Interviewer: The target is the FAD assembly factor SdhE from Thorsellia: MTTHTNDNPLTPDQRARVKWACRRGMKELDLALMPFFDYEYDDLSYDEQVDFIRLLEHPDPDLFNWLMNKGLPQDEALQATIELIQNKNKQRGAVPYA

The starting binder is this nanobody: QVQLVESGGGLVQAGGSLRLSCAASGRTSSVYAIGWFRQAQGKEREFVATIYSRTLYTYYTNSVKGRFTISRDDATNTVYLQMNSLKPEDTAIYYCAARVGDSGSGLDKQIFYDYWGQGTQVTVSS

Structure prediction before any mutation:
């Protein structure tokens, strides 16, 4: 294997940048993504963390449609990531976010 | 379409450093990731490092981890590969490549990169 399987944890600079990427400037997206990152990200498996970071690379219309159940990504791992975000957010409820 | 131009290659002694640049132009707003691959004489092209466009998340092949650093300047659409502690086995033509879609999780798979530069030679002498 030429690849290291553990690139966790994020450095402080990387964490700040990923958090910045969670803030989309739309209420619906900010409420879904920012608390999920703040409260759930560190407890995810490595594969789940990589998939979340990969999800953040997608444009706002895609994220909005997927998180508001107006469509699904074609990629099965991204589908699982959307479901994970929704499930964790539902279980946790509303929390403050920065 | 996306155009990629590499620069910064050259001859350097073992233990030395070089910084490669990949300047991207064209429809760069659709670029999902930019990566570096390399091909040594008589070998298959291999993955080196990649960086995501929005999160700036970086991923490296094990043989360069700790020695190479990939970074991005959003203002100039330029990706850099800082190569420190160079070894003769790092000798290769280095290619930058751009991925404009999310065809899967494989950041290290050259099949997922849609646009390629012409390459820049890096030679590390012992």
């Amino acid at each position: 294997m030429t690849t290291h399987t553990n690139d966790n944890p994020l450095t402080p600079d990387q964490r700040a940048r990923v958090k910045w990427a969670c803030r989309r400037g739309m209420k619906e997206l900010d409420l879904a993504l920012m608390p999920f990152f703040d409260y759930e990200y560190d407890d995810l498996s490595y594969d789940e963390q990589v998939d979340f970071i990969r999800l953040l690379e997608h444009p706002d219309p895609d994220l909005f449609n997927w998180l508001m159940n107006k469509g699904l990504p074609q990629d099965e791992a991204l589908q699982a990531t959307i479901e994970l975000i929704q499930n964790k957010n539902k279980q946790r409820g509303a929390v403050p976010y920065a | 379409q996306v155009q990629l131009v590499e620069s910064g290659g050259g001859l350097v002694q073992a233990g030395g450093s070089l910084r490669l640049s990949c300047a991207a132009s064209g429809r760069t707003s659709s670029v999902y990731a930019i990566g570096w691959f390399r091909q040594a004489q008589g070998k298959e092209r291999e993955f080196v490092a990649t960086i995501y466009s929005r999160t700036l998340y970086t991923y490296y092949t094990n043989s360069v981890k700790g020695r190479f650093t990939i970074s991005r300047d959003d203002a100039t659409n330029t990706v850099y590969l800082q190569m420190n502690s160079l070894k003769p086995e790092d000798t290769a033509i280095y290619y930058c490549a751009a991925r404009v879609g999310d065809s899967g999780s494989g950041l290290d798979k050259q099949i997922f990169y849609d646009y390629w530069g012409q390459g820049t030679q890096v030679t590390v002498s012992s």

Where do they meet?

Designer: All structures and outcomes here are computed predictions, untested by experiment. Numbering runs sequentially along each chain, not by an antibody scheme. The site is mostly helical. The binder's CDR2 lies across target L10, R17, I53 and E57, with binder residues 53 to 55 hydrogen bonding to E57. CDR1 touches target E57 and H58, and CDR3 reaches target R54 and H58. Each candidate is compared with the reference, the best design so far.

Interviewer: What does Y57H+D108E do?

Designer: Predicted binding is greatly reduced, with no reliable placement of the binder. Y57 in CDR2 rests against target L10 and I53, while D108 in CDR3 has no steady contact. Polar histidine may suit that hydrophobic patch poorly, but neither mutation is isolated.

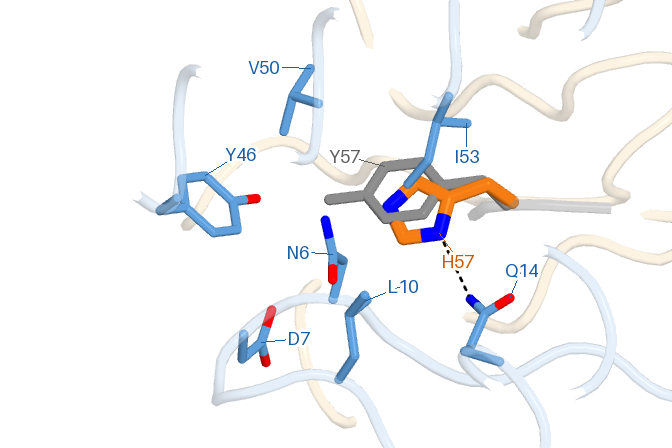
Y57H near target L10 and I53, with the old side chain gray, the new one orange and target residues blue. In every panel, a dashed line is a polar contact in that particular model; only those that persist from model to model count as bonds in the text.

Interviewer: And D102F, in CDR3?

Designer: It comes out far behind in the prediction. The aspartate forms a salt bridge with target R54 and a hydrogen bond to H58. Phenylalanine's side chain can make neither, and the pose becomes uncertain.

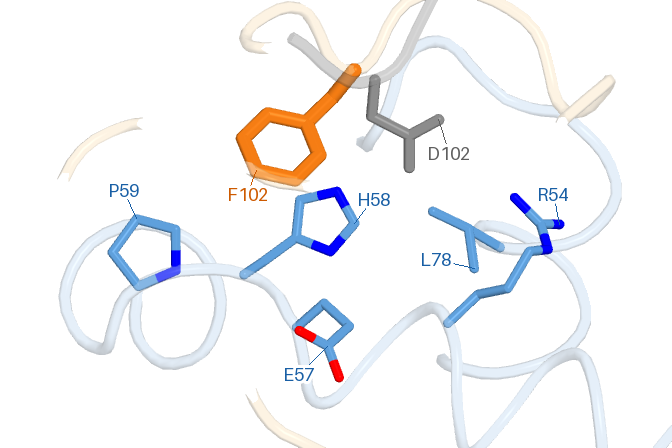
D102F beside target R54, E57 and H58.

Interviewer: What about Y52F+R54I, in CDR2?

Designer: Predicted affinity rises, and this becomes the reference. F52 keeps the ring against target I53, R54 and E57. Binder I54 keeps the backbone hydrogen bonds to target R17 and E57, and removes a positive charge near target R24. Relieving that repulsion may help.

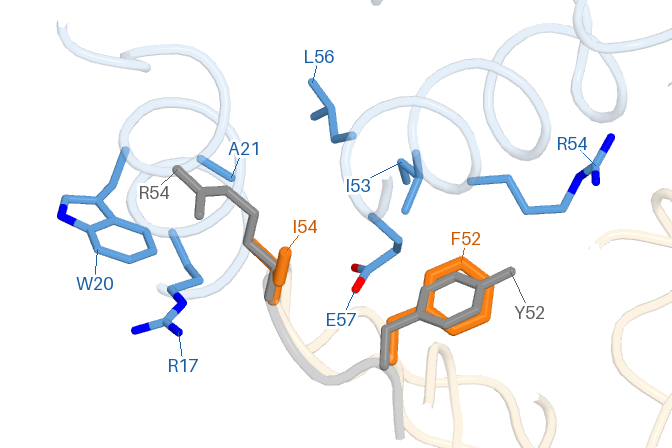
Y52F+R54I with target R17, I53, R54 and E57.

Interviewer: How does Y57R+D102L fare?

Designer: It is expected to be a much weaker binder, with no dependable pose. It puts a charge where tyrosine covers target L10 and I53, and removes the aspartate pairing with target R54. Either could be responsible.

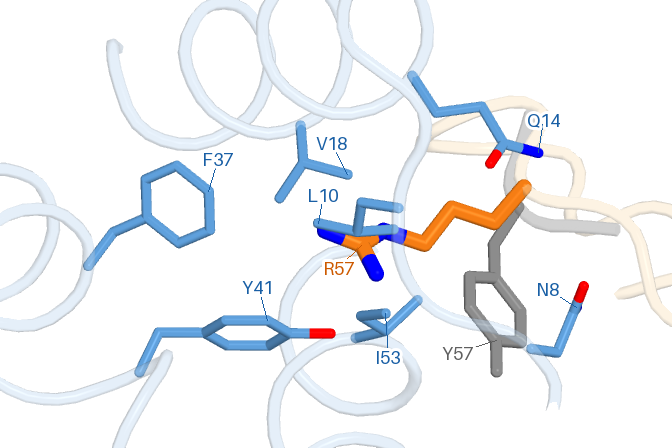
Y57R, laid onto the earlier design's pose, near target L10 and I53.

Interviewer: Suppose F52Y restores the tyrosine?

Designer: Predicted binding is essentially unchanged, so F52 stays. Both rings touch the same target residues. The hydroxyl seems dispensable, which points to R54I as the source of the earlier gain.

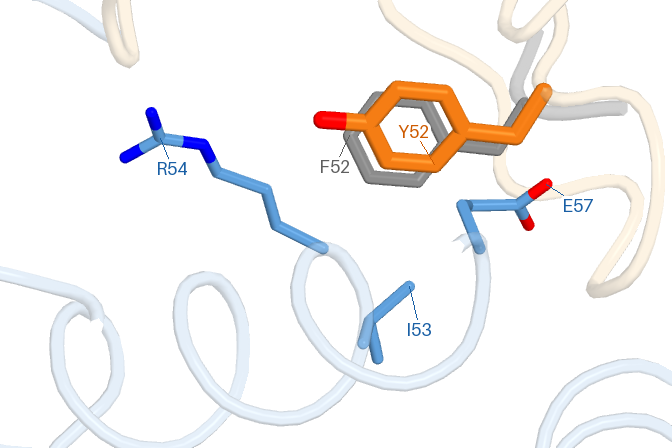
F52Y against target I53, R54 and E57.

Interviewer: What happens with S105R, in CDR3?

Designer: It is predicted to be advantageous and joins the reference. Serine hydrogen bonds to target D51, whereas arginine forms salt bridges with both D47 and D51. Its length and charge appear well matched to this acidic stretch of helix, despite target R54 nearby.

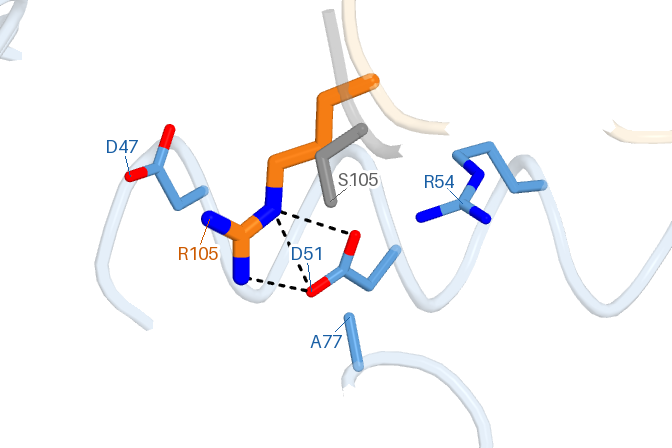
S105R with target D47, D51 and R54.

Interviewer: And G104R, next door?

Designer: It comes out level in the prediction and is not kept. Glycine's backbone hydrogen bonds to target R54, while arginine only grazes R54 and D75. Binder S103 picks up a backbone bond to target R54, but D102 loses its salt bridge, so gains and losses may cancel.

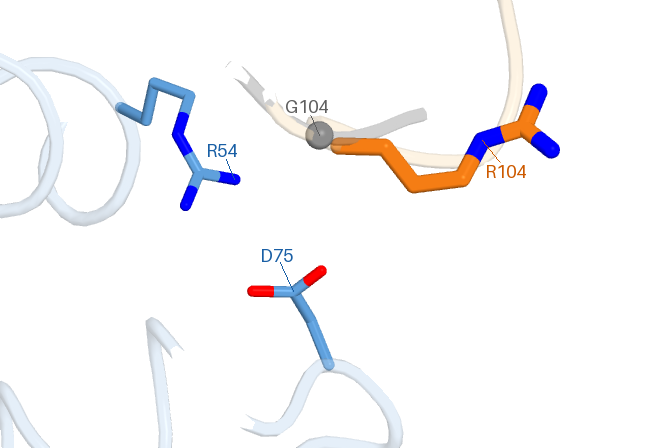
G104R near target R54 and D75.

Interviewer: What about Y32S+G104Y?

Designer: Predicted affinity falls sharply, and no convincing pose emerges. Serine removes the CDR1 ring lying against target E57 and H58, while tyrosine adds bulk where the CDR3 backbone meets target R54. Their effects cannot be separated.

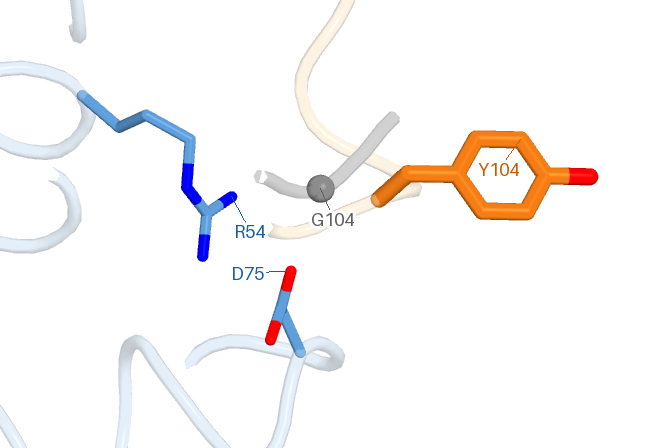
G104Y near target R54 and D75.

Interviewer: Back in CDR2, what does L56G+Y57F do?

Designer: It is predicted to be very damaging. Glycine gives up leucine's packing against target R17. F57 still covers target L10 and I53 but cannot hydrogen bond to N8. Neighbouring backbone bonds to target R17 and N8 also disappear, suggesting a loosened loop.

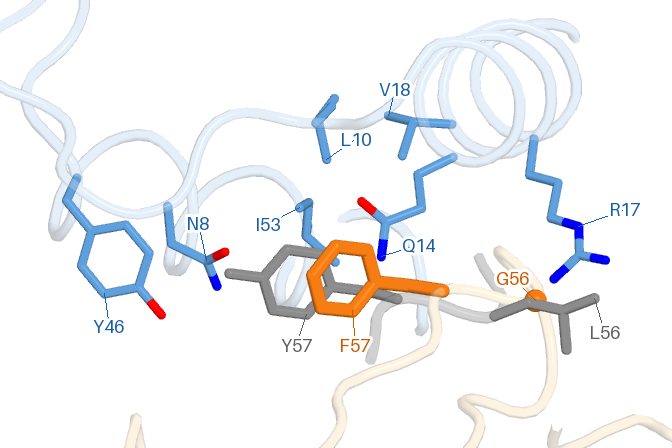
L56G+Y57F with target N8, L10, R17 and I53.

Interviewer: And Y32K?

Designer: This is expected to be a stronger binder, and it becomes the reference. Lysine still lies against target E57 and H58, though tyrosine's hydrogen bond to the target R54 backbone goes. A positive charge near E57 may help, but no salt bridge appears, so the contacts leave the gain unexplained.

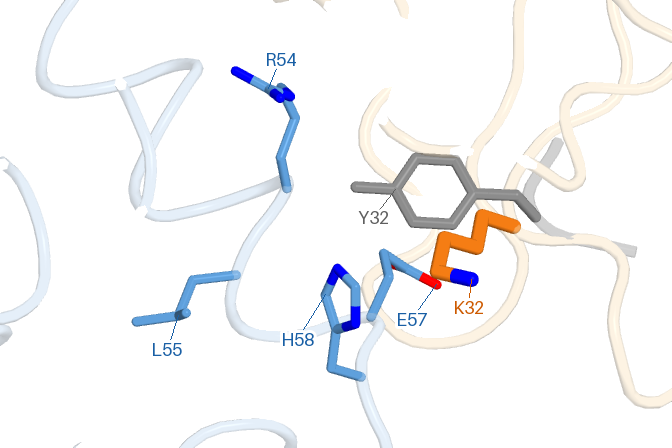
Y32K beside target R54, E57 and H58.

Interviewer: How about Y57F+D102F?

Designer: Predicted binding is reduced. F57 adds contact with target V50 but loses the hydrogen bond to N8. F102 trades the aspartate's polar contacts for packing against target R54, E57 and H58, plus a backbone bond to R54.

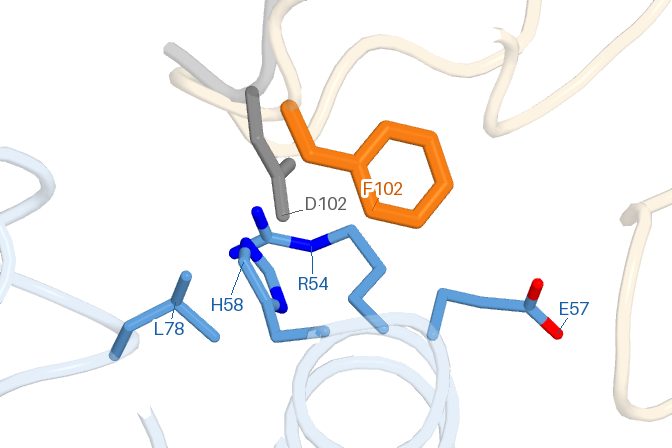
D102F among target R54, E57, H58 and L78.

Interviewer: What does S103D+G104L do?

Designer: It comes out far behind in the prediction, without a trustworthy pose. Binder S103 only brushes target R54 and D75. An aspartate there might repel D75, and leucine might disturb the backbone bond that G104 makes to target R54.

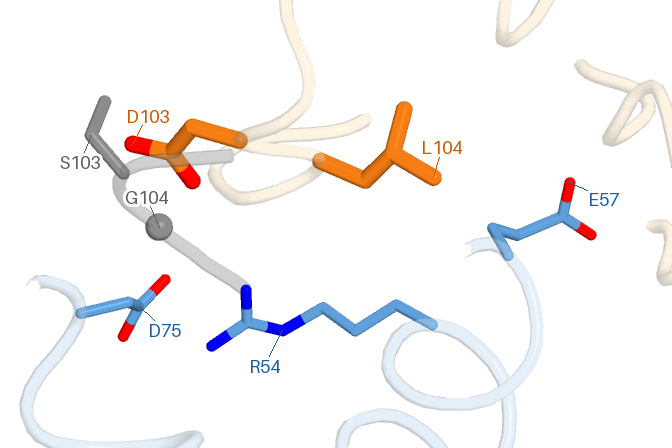
S103D+G104L near target R54 and D75.

Interviewer: And D102F alone, on the present reference?

Designer: This time it is predicted to be tolerated, with no real gain, so D102 stays. The ring lies against target R54, E57 and H58, and neighbouring binder residues gain contacts with target D75. The mutations adopted since the start apparently make the salt bridge dispensable. The result also implicates Y57F in the setback with Y57F+D102F.

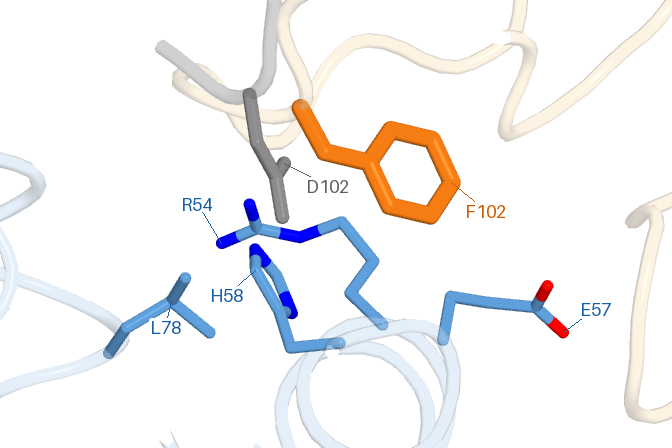
D102F with target R54, E57 and H58.

Interviewer: What about L107F, in CDR3?

Designer: Predicted affinity falls. Both side chains touch target V50, and binder R105 even gains some packing, so the contacts do not account for the drop.

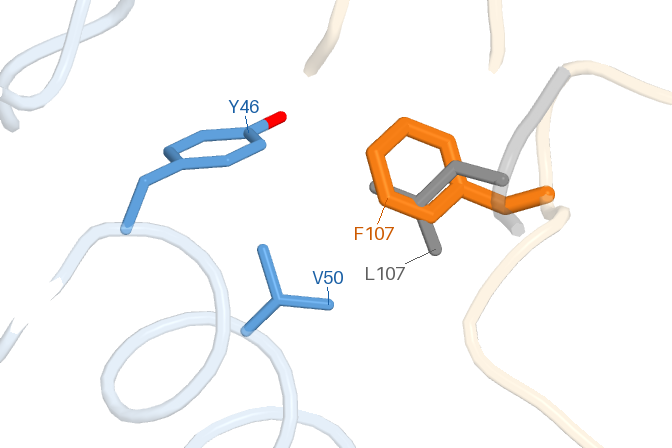
L107F beside target Y46 and V50.

Interviewer: How does F52L+I54A fare?

Designer: Predicted binding is greatly reduced, and the binder has no well-defined position. Both reference side chains press against target E57, and F52 also covers target I53 and R54. Shrinking them together may leave the centre of the interface underfilled.

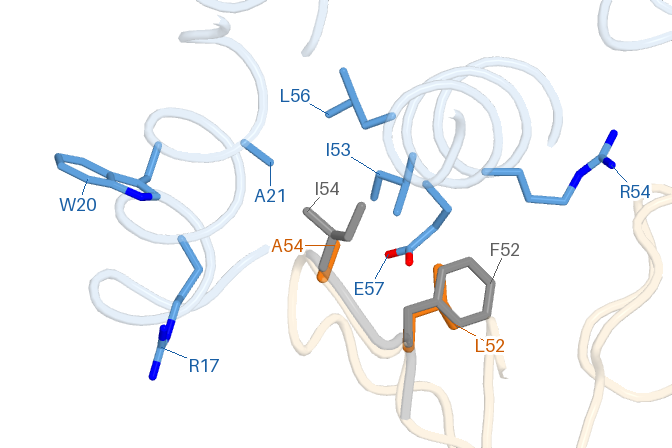
F52L+I54A with target R17, I53, R54 and E57.

Interviewer: And G104T?

Designer: It is expected to be a far weaker binder. Threonine touches target R54 and A77 but loses glycine's backbone bond to R54. Arginine is tolerated here, perhaps because S103 takes over that bond, and no such compensation appears with threonine.

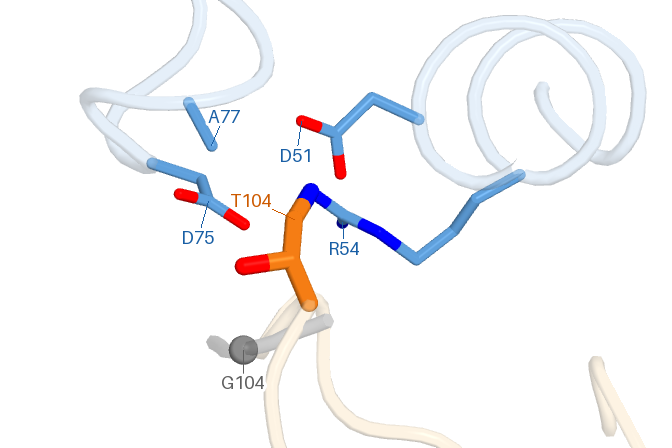
G104T near target R54, D75 and A77.

Interviewer: Which design is best overall?

Designer: The one carrying Y32K+Y52F+R54I+S105R, which comes out far ahead of the start in the prediction, with a confidently modelled interface: QVQLVESGGGLVQAGGSLRLSCAASGRTSSVKAIGWFRQAQGKEREFVATIFSITLYTYYTNSVKGRFTISRDDATNTVYLQMNSLKPEDTAIYYCAARVGDSGRGLDKQIFYDYWGQGTQVTVSS

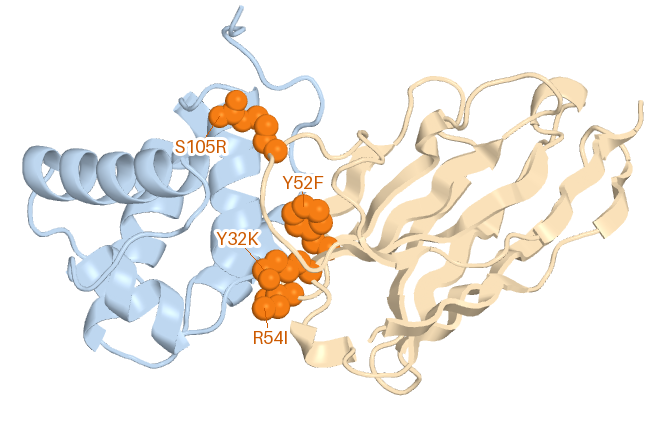
The final complex, with the target pale blue, the binder pale orange and side chains that differ from the start as orange spheres.

Interviewer: So what does this target want from a binder?

Designer: The predictions favor a CDR2 that hydrogen bonds to target E57 and R17 through its backbone while covering target I53. In that loop they favor either phenylalanine or tyrosine at 52, and uncharged isoleucine over arginine at 54. They also favor tyrosine at 57, whose ring meets target L10 and I53 while its hydroxyl reaches N8.

Around that core, they favor lysine at binder position 32, beside target E57 and H58, and arginine at 105, pairing with target D47 and D51. Leucine at 107 is preferred to phenylalanine against target V50, and glycine is the safest choice at 104. Aspartate at 102 suits target R54 and H58, with phenylalanine tolerated only in the improved design.

The changes to avoid, according to the predictions, are replacing binder Y57, shrinking the hydrophobic side chains of CDR2, and losing CDR3's backbone bond to target R54, though much of that evidence comes from paired mutations.